# Fitting an antibody to the strands of a dodecin domain

How does an antibody hold on to a row of β-strands where greasy side chains lie among charges and amides? Covering the hydrocarbon is favorable, but each polar group buried along with it loses water and needs a new partner. That was the problem posed by this site on a dodecin domain-containing protein from Nitrososphaera.

The target sequence was: MVFKYIDILGESTKSFEDAVQNAITETAKTVKDIRTAEVMKMNAIVNSDKIVEYQAVVRVAFRVRRKEG

The starting antibody Fv was: VH: EVQLLESGGGLVQPGGSLRLSCAASGFTISNYIFSWVRQAPGKGLEWVSSIYVMIDNTYYADSVKGRFTISRDNSKNTLYLQMNSLRAEDTAVYYCARRPFFINWNSKQPEVWGQGTTVTVSS VL: QAVLTQPASLSASPGASASLTCTLRSGINVGDYWIYWYQQKPGSPPQYLLRYLSDSVKQQGSGVPSRFSGSKDASANAGILLISGLQSEDEADYYCMIRLSYRKVFGGGTKLTVL

Backbone model:
């Protein structure tokens, strides 16, 4: 069983959870069988003591089939 | 001073190849997102490709996917666009642009653009 | 249907105001997106002007005069670039842009003429 990883930046104006989900959703467009998402870094953009934008670097792990032969 | 300098443009026949370079100076490319944006003569701006250098992710417009490859060489502080199977519709000025990976809403210029390099695809 | 629609041209007098619109396609809500604006003069690369999400969340580009400002018209589903106190050097092409996922999408551009 072999896993590969890709790192992706998720962004949201709503929440960190939504930023992570957006990263997973984008990854799912090009890979199958996503198994885990590890949040590597979070960044919040603040204005007037309020968070207005959320960013998360997400490491997405997905299963790949074994090499033939 | 922060600068981007594109090079490698020229005249090429359909089906040919070119490699564009975007040499960065005044900063290190590792914490930035770079995009190639092109402009056909008399036309508007069209996004071509981006590289998220920090996480080594690349993205392409549908019109160039499979034919163009964006890459970088950190030791030369340079981005590249390898263009294969060129078509007449790829004729344009190609600009390199950068933005920070993490944007600070309260800080200065988030985007810097180069002067562009011209690609002409013609028989 | 184009994702972003800009009028091809607009004319205004020196000292007046110009309101440049960038209309998003049905199904894409202007309230959800940063609207980026760029100025391009003949023979030159585009230059970032500003980006606008809301009145409390916006960013002016370095060296961009305060007479350039962004807004949105929710009822028209449009971003707006307002240029007040028009000067002859404001004559240029103006592009809007949004990010859809990891793609940049530009409007067709508006040629502003200052007469």
């Amino acid at each position: 069983m072999v896993f590969k990883y890709i790192d992706i930046l998720g962004e949201s104006t709503k929440s960190f959870e939504d930023a992570v989900q957006n990263a997973i959703t984008e990854t799912a467009k090009t890979v199958k069988d996503i198994r885990t998402a590890e949040v590597m870094k979070m960044n919040a953009i603040v204005n007037s003591d309020k968070i207005v934008e959320y960013q998360a670097v997400v490491r997405v792990a997905f299963r790949v089939r074994r090499k033939e032969g | 001073e922060v600068q981007l300098l594109e090079s490698g443009g020229g005249l090429v026949q359909p089906g040919g190849s070119l490699r564009l370079s975007c040499a960065a100076s005044g900063f290190t490319i590792s914490n930035y997102i770079f995009s190639w944006v092109r402009q056909a003569p008399g036309k508007g701006l069209e996004w071509v490709s981006s590289i998220y250098v920090m996480i080594d992710n690349t993205y392409y417009a549908d019109s160039v996917k499979g034919r163009f490859t964006i890459s970088r060489d950190n030791s030369k502080n340079t981005l590249y666009l390898q263009m294969n199977s060129l078509r007449a519709e790829d004729t344009a000025v190609y600009y390199c642009a950068r933005r920070p990976f993490f944007i600070n809403w309260n800080s200065k210029q988030p985007e810097v653009w180069g002067q562009g390099t011209t690609v002409t695809v013609s028989s | 249907q184009a994702v972003l629609t800009q009028p091809a041209s607009l004319s205004a007098s020196p000292g007046a105001s110009a309101s440049l619109t960038c209309t998003l396609r049905s199904g894409i809500n202007v309230g959800d997106y940063w609207i980026y604006w760029y100025q391009q003069k003949p023979g030159s690369p585009p230059q970032y002007l500003l980006r606008y999400l809301s009145d409390s969340v916006k960013q002016q580009g370095s060296g961009v005069p305060s007479r350039f400002s962004g807004s949105k018209d929710a009822s028209a589903n449009a971003g707006i670039l307002l240029i007040s106190g028009l000067q002859s050097e404001d004559e240029a092409d103006y592009y809007c842009m949004i990010r859809l996922s990891y793609r940049k999408v530009f409007g067709g551009g508006t040629k502003l003429t200052v007469l």

Nothing was measured at the bench; the structures and all changes in binding were computed predictions. Binder residues are marked HC or LC for the heavy or light chain, and residues without either mark belong to the target. Numbering is sequential along each chain. Each mutant was compared with the parent sequence, meaning the best design up to that point.

## 1. HC F101V

We begin in CDR-H3, where HC Phe101 rested against Leu9 and Val57 on the target's strands. With valine in its place, predicted affinity fell. The mutant could not be placed reliably on the target, so its contacts were unknown. Valine may have been too short to span the hydrophobic patch that the ring had covered.

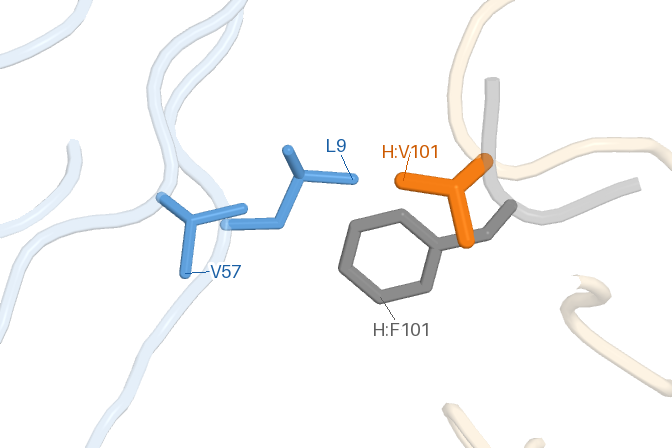
HC F101V is shown with the old side chain in gray, the new one in orange, and target Leu9 and Val57 in blue. Throughout, dashed lines are the polar contacts of just the one model drawn; the discussion ignores those that don't recur across predictions.

## 2. HC F101V and HC F102M

The same mutation over Leu9 and Val57 was paired with methionine at HC Phe102, whose ring lay across Lys41, Asn43, Gln55 and Val57. Predicted affinity fell, and the binding geometry was uncertain. A flexible methionine next door evidently did not rescue the valine, although its own effect could not be separated.

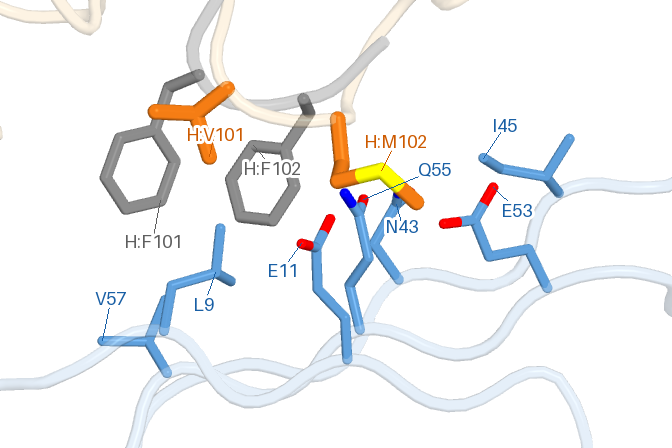
HC F101V and HC F102M are laid onto the parent's pose, near target Leu9, Asn43, Gln55 and Val57.

## 3. HC F101V and LC S101L

Here the swap over Leu9 and Val57 came with a mutation in CDR-L3, where LC Ser101 grazed the helix residues Glu26 and Lys29. The result was a fall in predicted affinity, with no dependable structure. Valine alone had already been unfavorable, so this said little about leucine. The starting design remained the parent sequence.

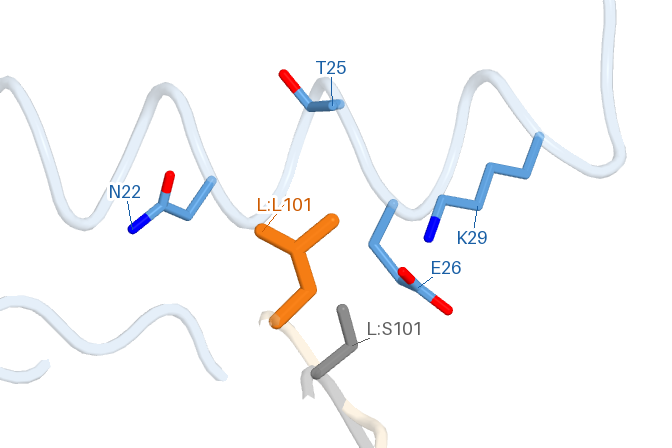
LC S101L is shown beside target Asn22, Thr25, Glu26 and Lys29.

## 4. HC Y59I

In CDR-H2, isoleucine replaced HC Tyr59, which only brushed Ile8 and Glu26. Predicted affinity stayed about level, and the mutation was not kept. Isoleucine made no lasting contact with the target, suggesting that the tyrosine's light touch had contributed little.

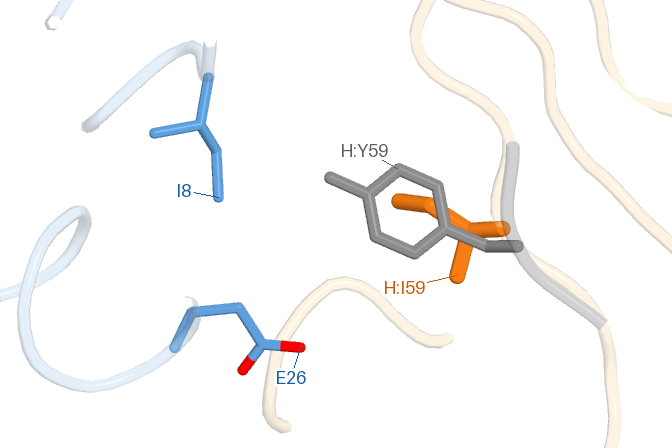
HC Y59I is shown with target Ile8 and Glu26.

## 5. HC T58I and LC W34F

HC Thr58 in CDR-H2 had no persistent target contact, while LC Trp34 in CDR-L1 just reached Glu53. When they became isoleucine and phenylalanine, predicted affinity rose, and this mutant became the parent sequence.

HC Ile58 still did not engage the target, but LC Phe34 settled against Thr13. Elsewhere, the backbone of HC Phe101 gained a hydrogen bond to Gln55. The smaller ring may have let the loops seat better, though an indirect contribution from HC Ile58 could not be excluded.

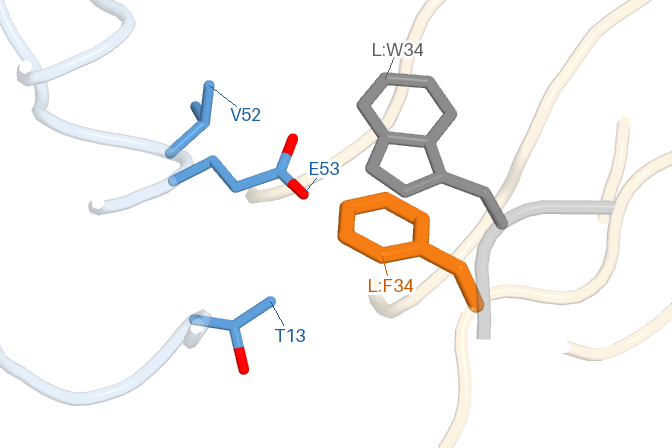
LC W34F is shown among target Thr13, Val52 and Glu53.

## 6. HC F102N and HC W105F

This mutant altered two CDR-H3 aromatics. HC Phe102 covered Lys41, Asn43 and Val57, while HC Trp105 lay along Ile45, Val46, Asn47 and Val52 and hydrogen-bonded to Asn47. Predicted affinity fell sharply, and no credible complex emerged.

Asparagine offers little hydrophobic surface, and phenylalanine lacks both the breadth of tryptophan and its ring NH donor. Either loss could have mattered, and neither mutation was retained.

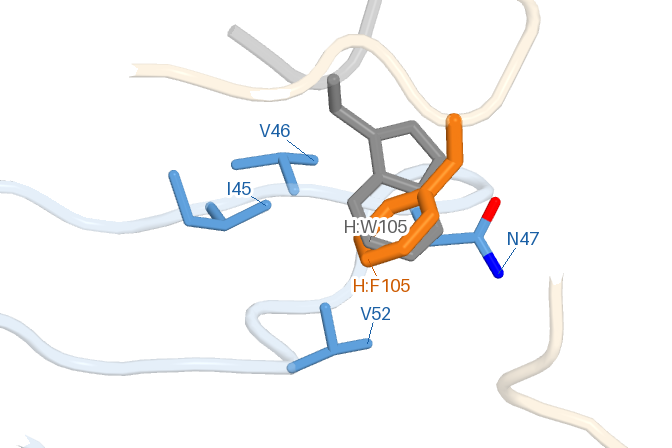
HC W105F is shown against target Ile45, Val46, Asn47 and Val52.

## 7. HC N57S and LC Y102Q

Both residues replaced here hydrogen-bonded to the target's backbone, HC Asn57 at Asp7 and LC Tyr102 at Leu9. The tyrosine, in CDR-L3, also leaned on Ile8 and Glu26. Serine and glutamine brought a rise in predicted affinity, and both were carried forward.

The new residues preserved those contacts, and the differences appeared elsewhere. HC Ile103 gained contact with Glu53 and Gln55, and LC Asp32 gained a backbone hydrogen bond to Thr13. Meanwhile, LC Arg51 lost its salt bridge to Glu53, and LC Ser101 its hydrogen bond to Lys29. Smaller side chains doing the same local job perhaps allowed the interface to resettle, but neither mutation could be credited alone.

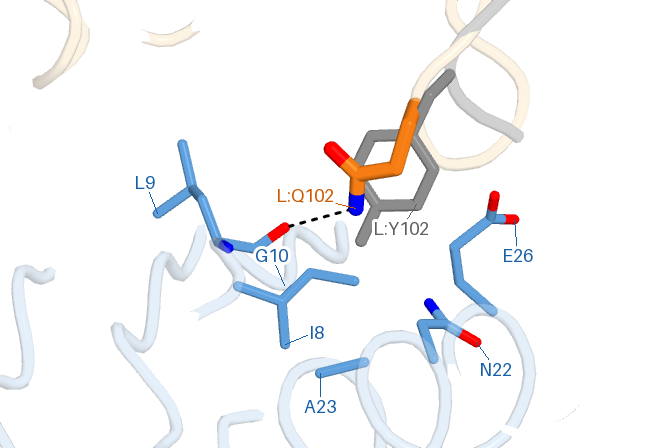
LC Y102Q is shown with target Ile8, Leu9, Glu26 and their neighbors.

## 8. HC F101V

Valine was now tried in the updated parent sequence, where HC Phe101 covered Leu9 and Val57 and made a backbone hydrogen bond to Gln55. Predicted affinity fell, so the phenylalanine stayed.

This time there was a structure to read. Valine kept the backbone bond but lost its hold on Leu9 and Val57. Nearby, HC Ile103 lost contact with Ile45 and Glu53, along with its backbone bond to Gln55. New packing by HC Tyr59 against Ile8 and Glu26, and by LC Gln102 against Leu9, did not compensate. The ring seemed both to cover the patch and to steady its loop.

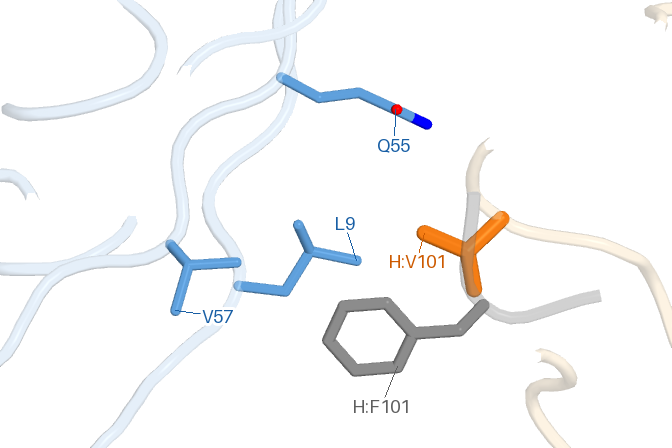
HC F101V is shown with target Leu9, Gln55 and Val57.

## 9. HC Y59K and HC F101L

Lysine replaced HC Tyr59 at the fringe of Ile8 and Glu26, and leucine replaced HC Phe101 over Leu9 and Val57. There was a large fall in predicted affinity, and the mutant had no well-defined placement. Leucine may have been a poor substitute for a flat ring, but the added charge confounded that reading.

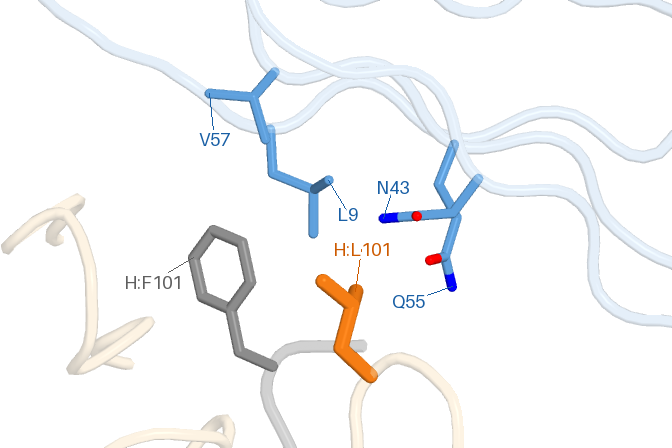
HC F101L is shown near target Leu9, Asn43, Gln55 and Val57.

## 10. HC R99Y and LC D32S

Next came two charged residues. HC Arg99 in CDR-H3 formed a salt bridge with Glu11. LC Asp32 in CDR-L1 lay against Lys14, paired with its charge, and made a backbone hydrogen bond to Thr13. With tyrosine and serine substituted, predicted affinity fell steeply.

The complex could not be modelled with confidence. Neutral side chains cannot form salt bridges, so lost charge pairing was a likely cause, though the share of each mutation was unknown.

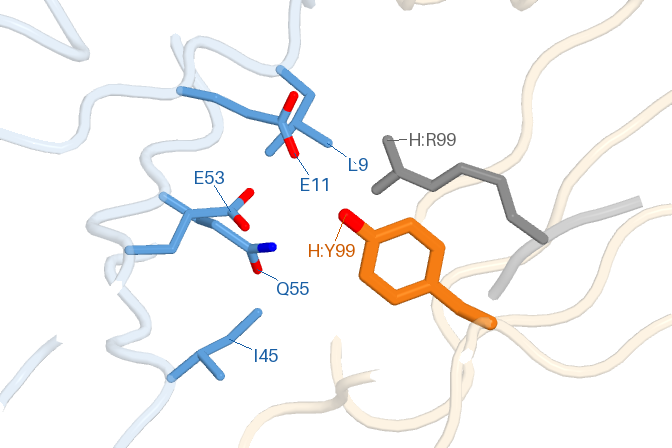
HC R99Y is shown with target Glu11 and nearby Leu9, Ile45, Glu53 and Gln55.

## 11. HC S57I and LC D32R

Isoleucine replaced HC Ser57, which bonded to the backbone of Asp7, and arginine replaced LC Asp32, the partner of Thr13 and Lys14. Predicted affinity fell far below that of the parent sequence, leaving no trustworthy geometry. Arginine would have set a positive charge beside Lys14, and isoleucine has no hydroxyl to offer the backbone. Either could have contributed.

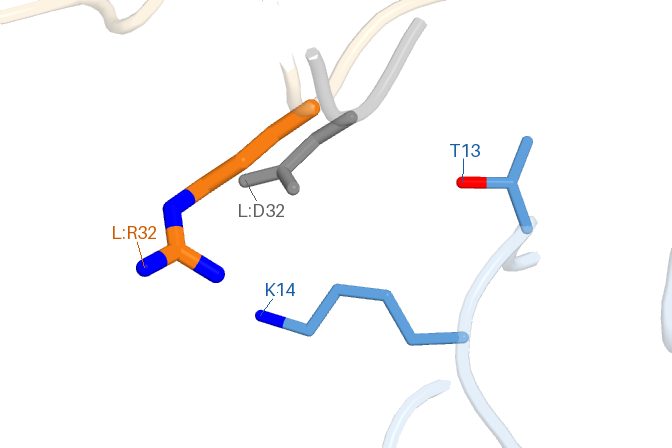
LC D32R is laid onto the parent's pose beside target Thr13 and Lys14.

## 12. HC I103L and LC S101K

HC Ile103 in CDR-H3 touched Ile45, Glu53 and Gln55 and made a backbone hydrogen bond to Gln55, while LC Ser101 hydrogen-bonded to Glu26. On their mutation to leucine and lysine, predicted affinity fell heavily, and the parent sequence stood.

No reliable contacts were available to explain this. Leucine's different branching may have fitted poorly against the strands, or the long lysine may have been unwelcome near Lys29 despite the acidic Glu26.

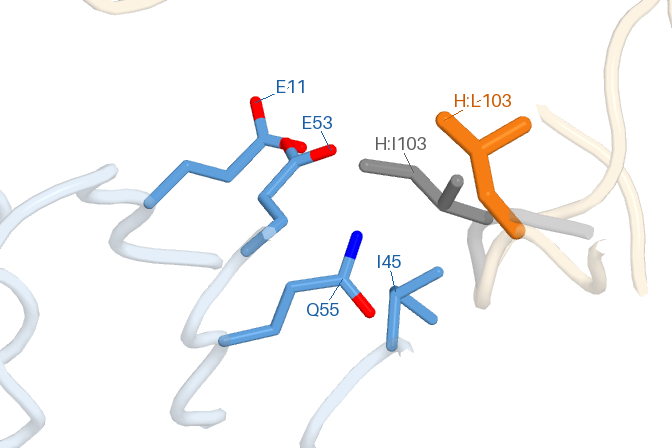
HC I103L is shown among target Glu11, Ile45, Glu53 and Gln55.

## 13. HC I103G

Glycine at HC Ile103 removed the whole side chain that had touched Ile45, Glu53 and Gln55. Predicted affinity rose greatly, and the mutant became the parent sequence.

Glycine kept the backbone hydrogen bond to Gln55. Elsewhere, HC Ser57 lost its bond to Asp7, HC Trp105 its contact with Ile45, and LC Phe34 its contact with Glu53, so the contacts did not explain the gain. Possibly glycine relieved strain in the loop, or spared Glu53 and Gln55 from being shielded from water by hydrocarbon.

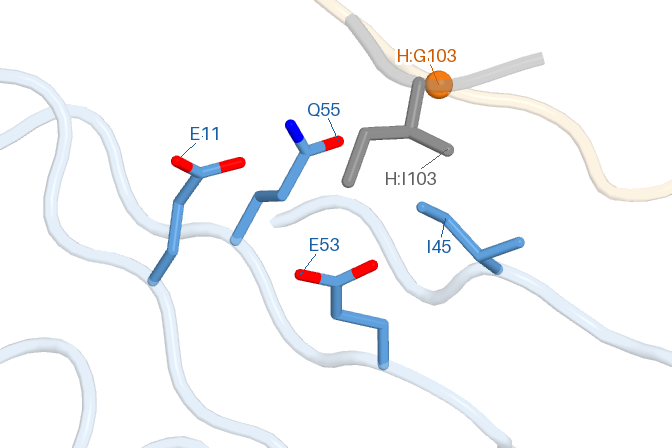
HC I103G is shown among target Glu11, Ile45, Glu53 and Gln55.

## 14. HC I55F and HC G103M

Phenylalanine replaced HC Ile55, which sat against Asp7 and Ile8 from CDR-H2, and methionine replaced HC Gly103, the backbone partner of Gln55. Predicted affinity fell a long way, with no convincing bound arrangement. Restoring a side chain may have undone the benefit of glycine, or the new ring may have crowded the strand. Both mutations were dropped.

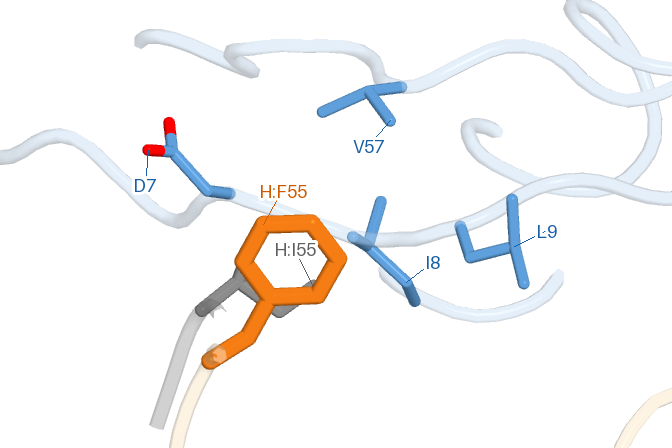
HC I55F is shown with target Asp7, Ile8, Leu9 and Val57.

## 15. HC F101L

Leucine was tried alone at HC Phe101, which still covered Leu9 and Val57 and bonded through its backbone to Gln55. The fall in predicted affinity was large.

Leucine kept the backbone bond and the contact with Leu9 but no longer reached Val57. HC Ser57 regained its bond to Asp7 without rescuing the mutant. Together with the valine results, this suggested that hydrophobicity alone was insufficient, and that the position needed the ring's reach and flat shape.

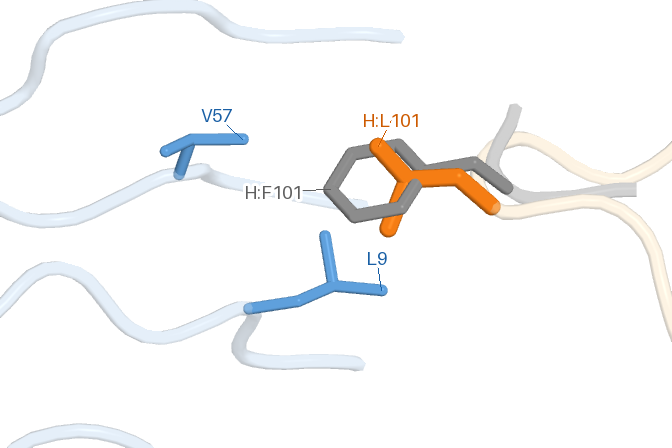
HC F101L is shown with target Leu9 and Val57.

## 16. HC F102E and LC F34R

Charges replaced two rings: glutamate for HC Phe102, which lay over Lys41, Asn43 and Val57, and arginine for LC Phe34, which rested on Thr13. Predicted affinity fell sharply, and the mutant's position on the target was unresolved.

Glutamate might in principle have paired with Lys41, but it would have covered Val57 poorly, while arginine would have brought positive charge toward Lys14. The two effects could not be separated, and neither mutation was kept.

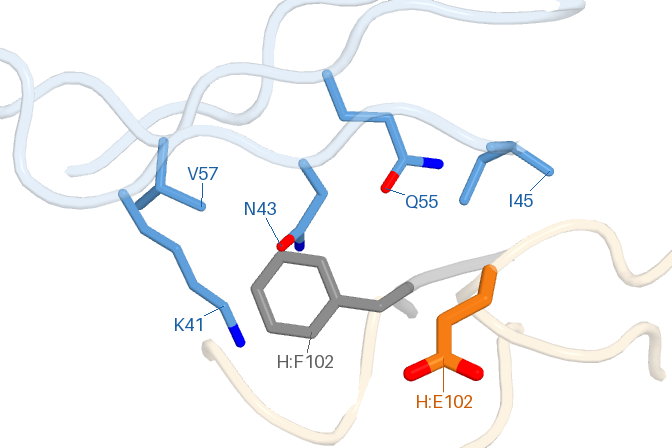
HC F102E is shown with target Lys41, Asn43, Ile45, Gln55 and Val57.

## What the target wanted from a binder

The best design was mutant 13, which carried HC N57S, HC T58I, HC I103G, LC W34F and LC Y102Q. Its predicted affinity was far above that of the starting design, and its interface was modelled with confidence.

Its sequence was: VH: EVQLLESGGGLVQPGGSLRLSCAASGFTISNYIFSWVRQAPGKGLEWVSSIYVMIDSIYYADSVKGRFTISRDNSKNTLYLQMNSLRAEDTAVYYCARRPFFGNWNSKQPEVWGQGTTVTVSS VL: QAVLTQPASLSASPGASASLTCTLRSGINVGDYFIYWYQQKPGSPPQYLLRYLSDSVKQQGSGVPSRFSGSKDASANAGILLISGLQSEDEADYYCMIRLSQRKVFGGGTKLTVL

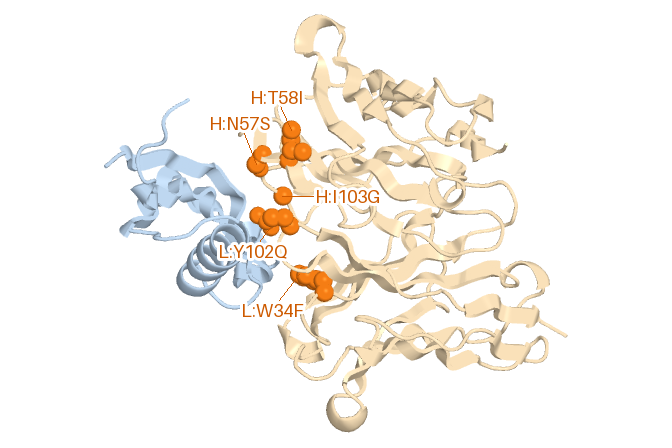
The whole final complex is shown with the target in pale blue, the binder in pale orange, and side chains that differ from the start as orange spheres.

The predictions favored an aromatic CDR-H3 laid across the strands. The clearest case was HC Phe101, which spanned Leu9 and Val57 as neither valine nor leucine did. HC Phe102 covered Lys41, Asn43 and Val57, and HC Trp105 engaged Asn47 and Val52, although these two were tested only in double mutants. HC Tyr52 and HC Ile55 extended the coverage along Asp7 to Leu9. At HC position 103, the preference was for glycine, which kept a backbone hydrogen bond to Gln55 with no side chain at all.

Around that center, the favored design matched the target's polar groups. HC Arg99 paired with Glu11, LC Arg99 with Glu11 and Glu53, and LC Asp32 with Lys14. LC Ser101 hydrogen-bonded to Glu26 and LC Gln102 to the backbone of Leu9, while LC Phe34 and LC Leu53 rested on Thr13. One possible mismatch, LC Arg103 near Lys29, went untested.

The predictions argued most directly against aliphatic replacements for HC Phe101 and against bulk at HC position 103. Less directly, the double mutants warned against removing or reversing paired charges and against trading contact rings for polar side chains. Overall, they favored rings over the hydrophobic patches, opposite charges around them, and room for the loop's backbone to meet the strand.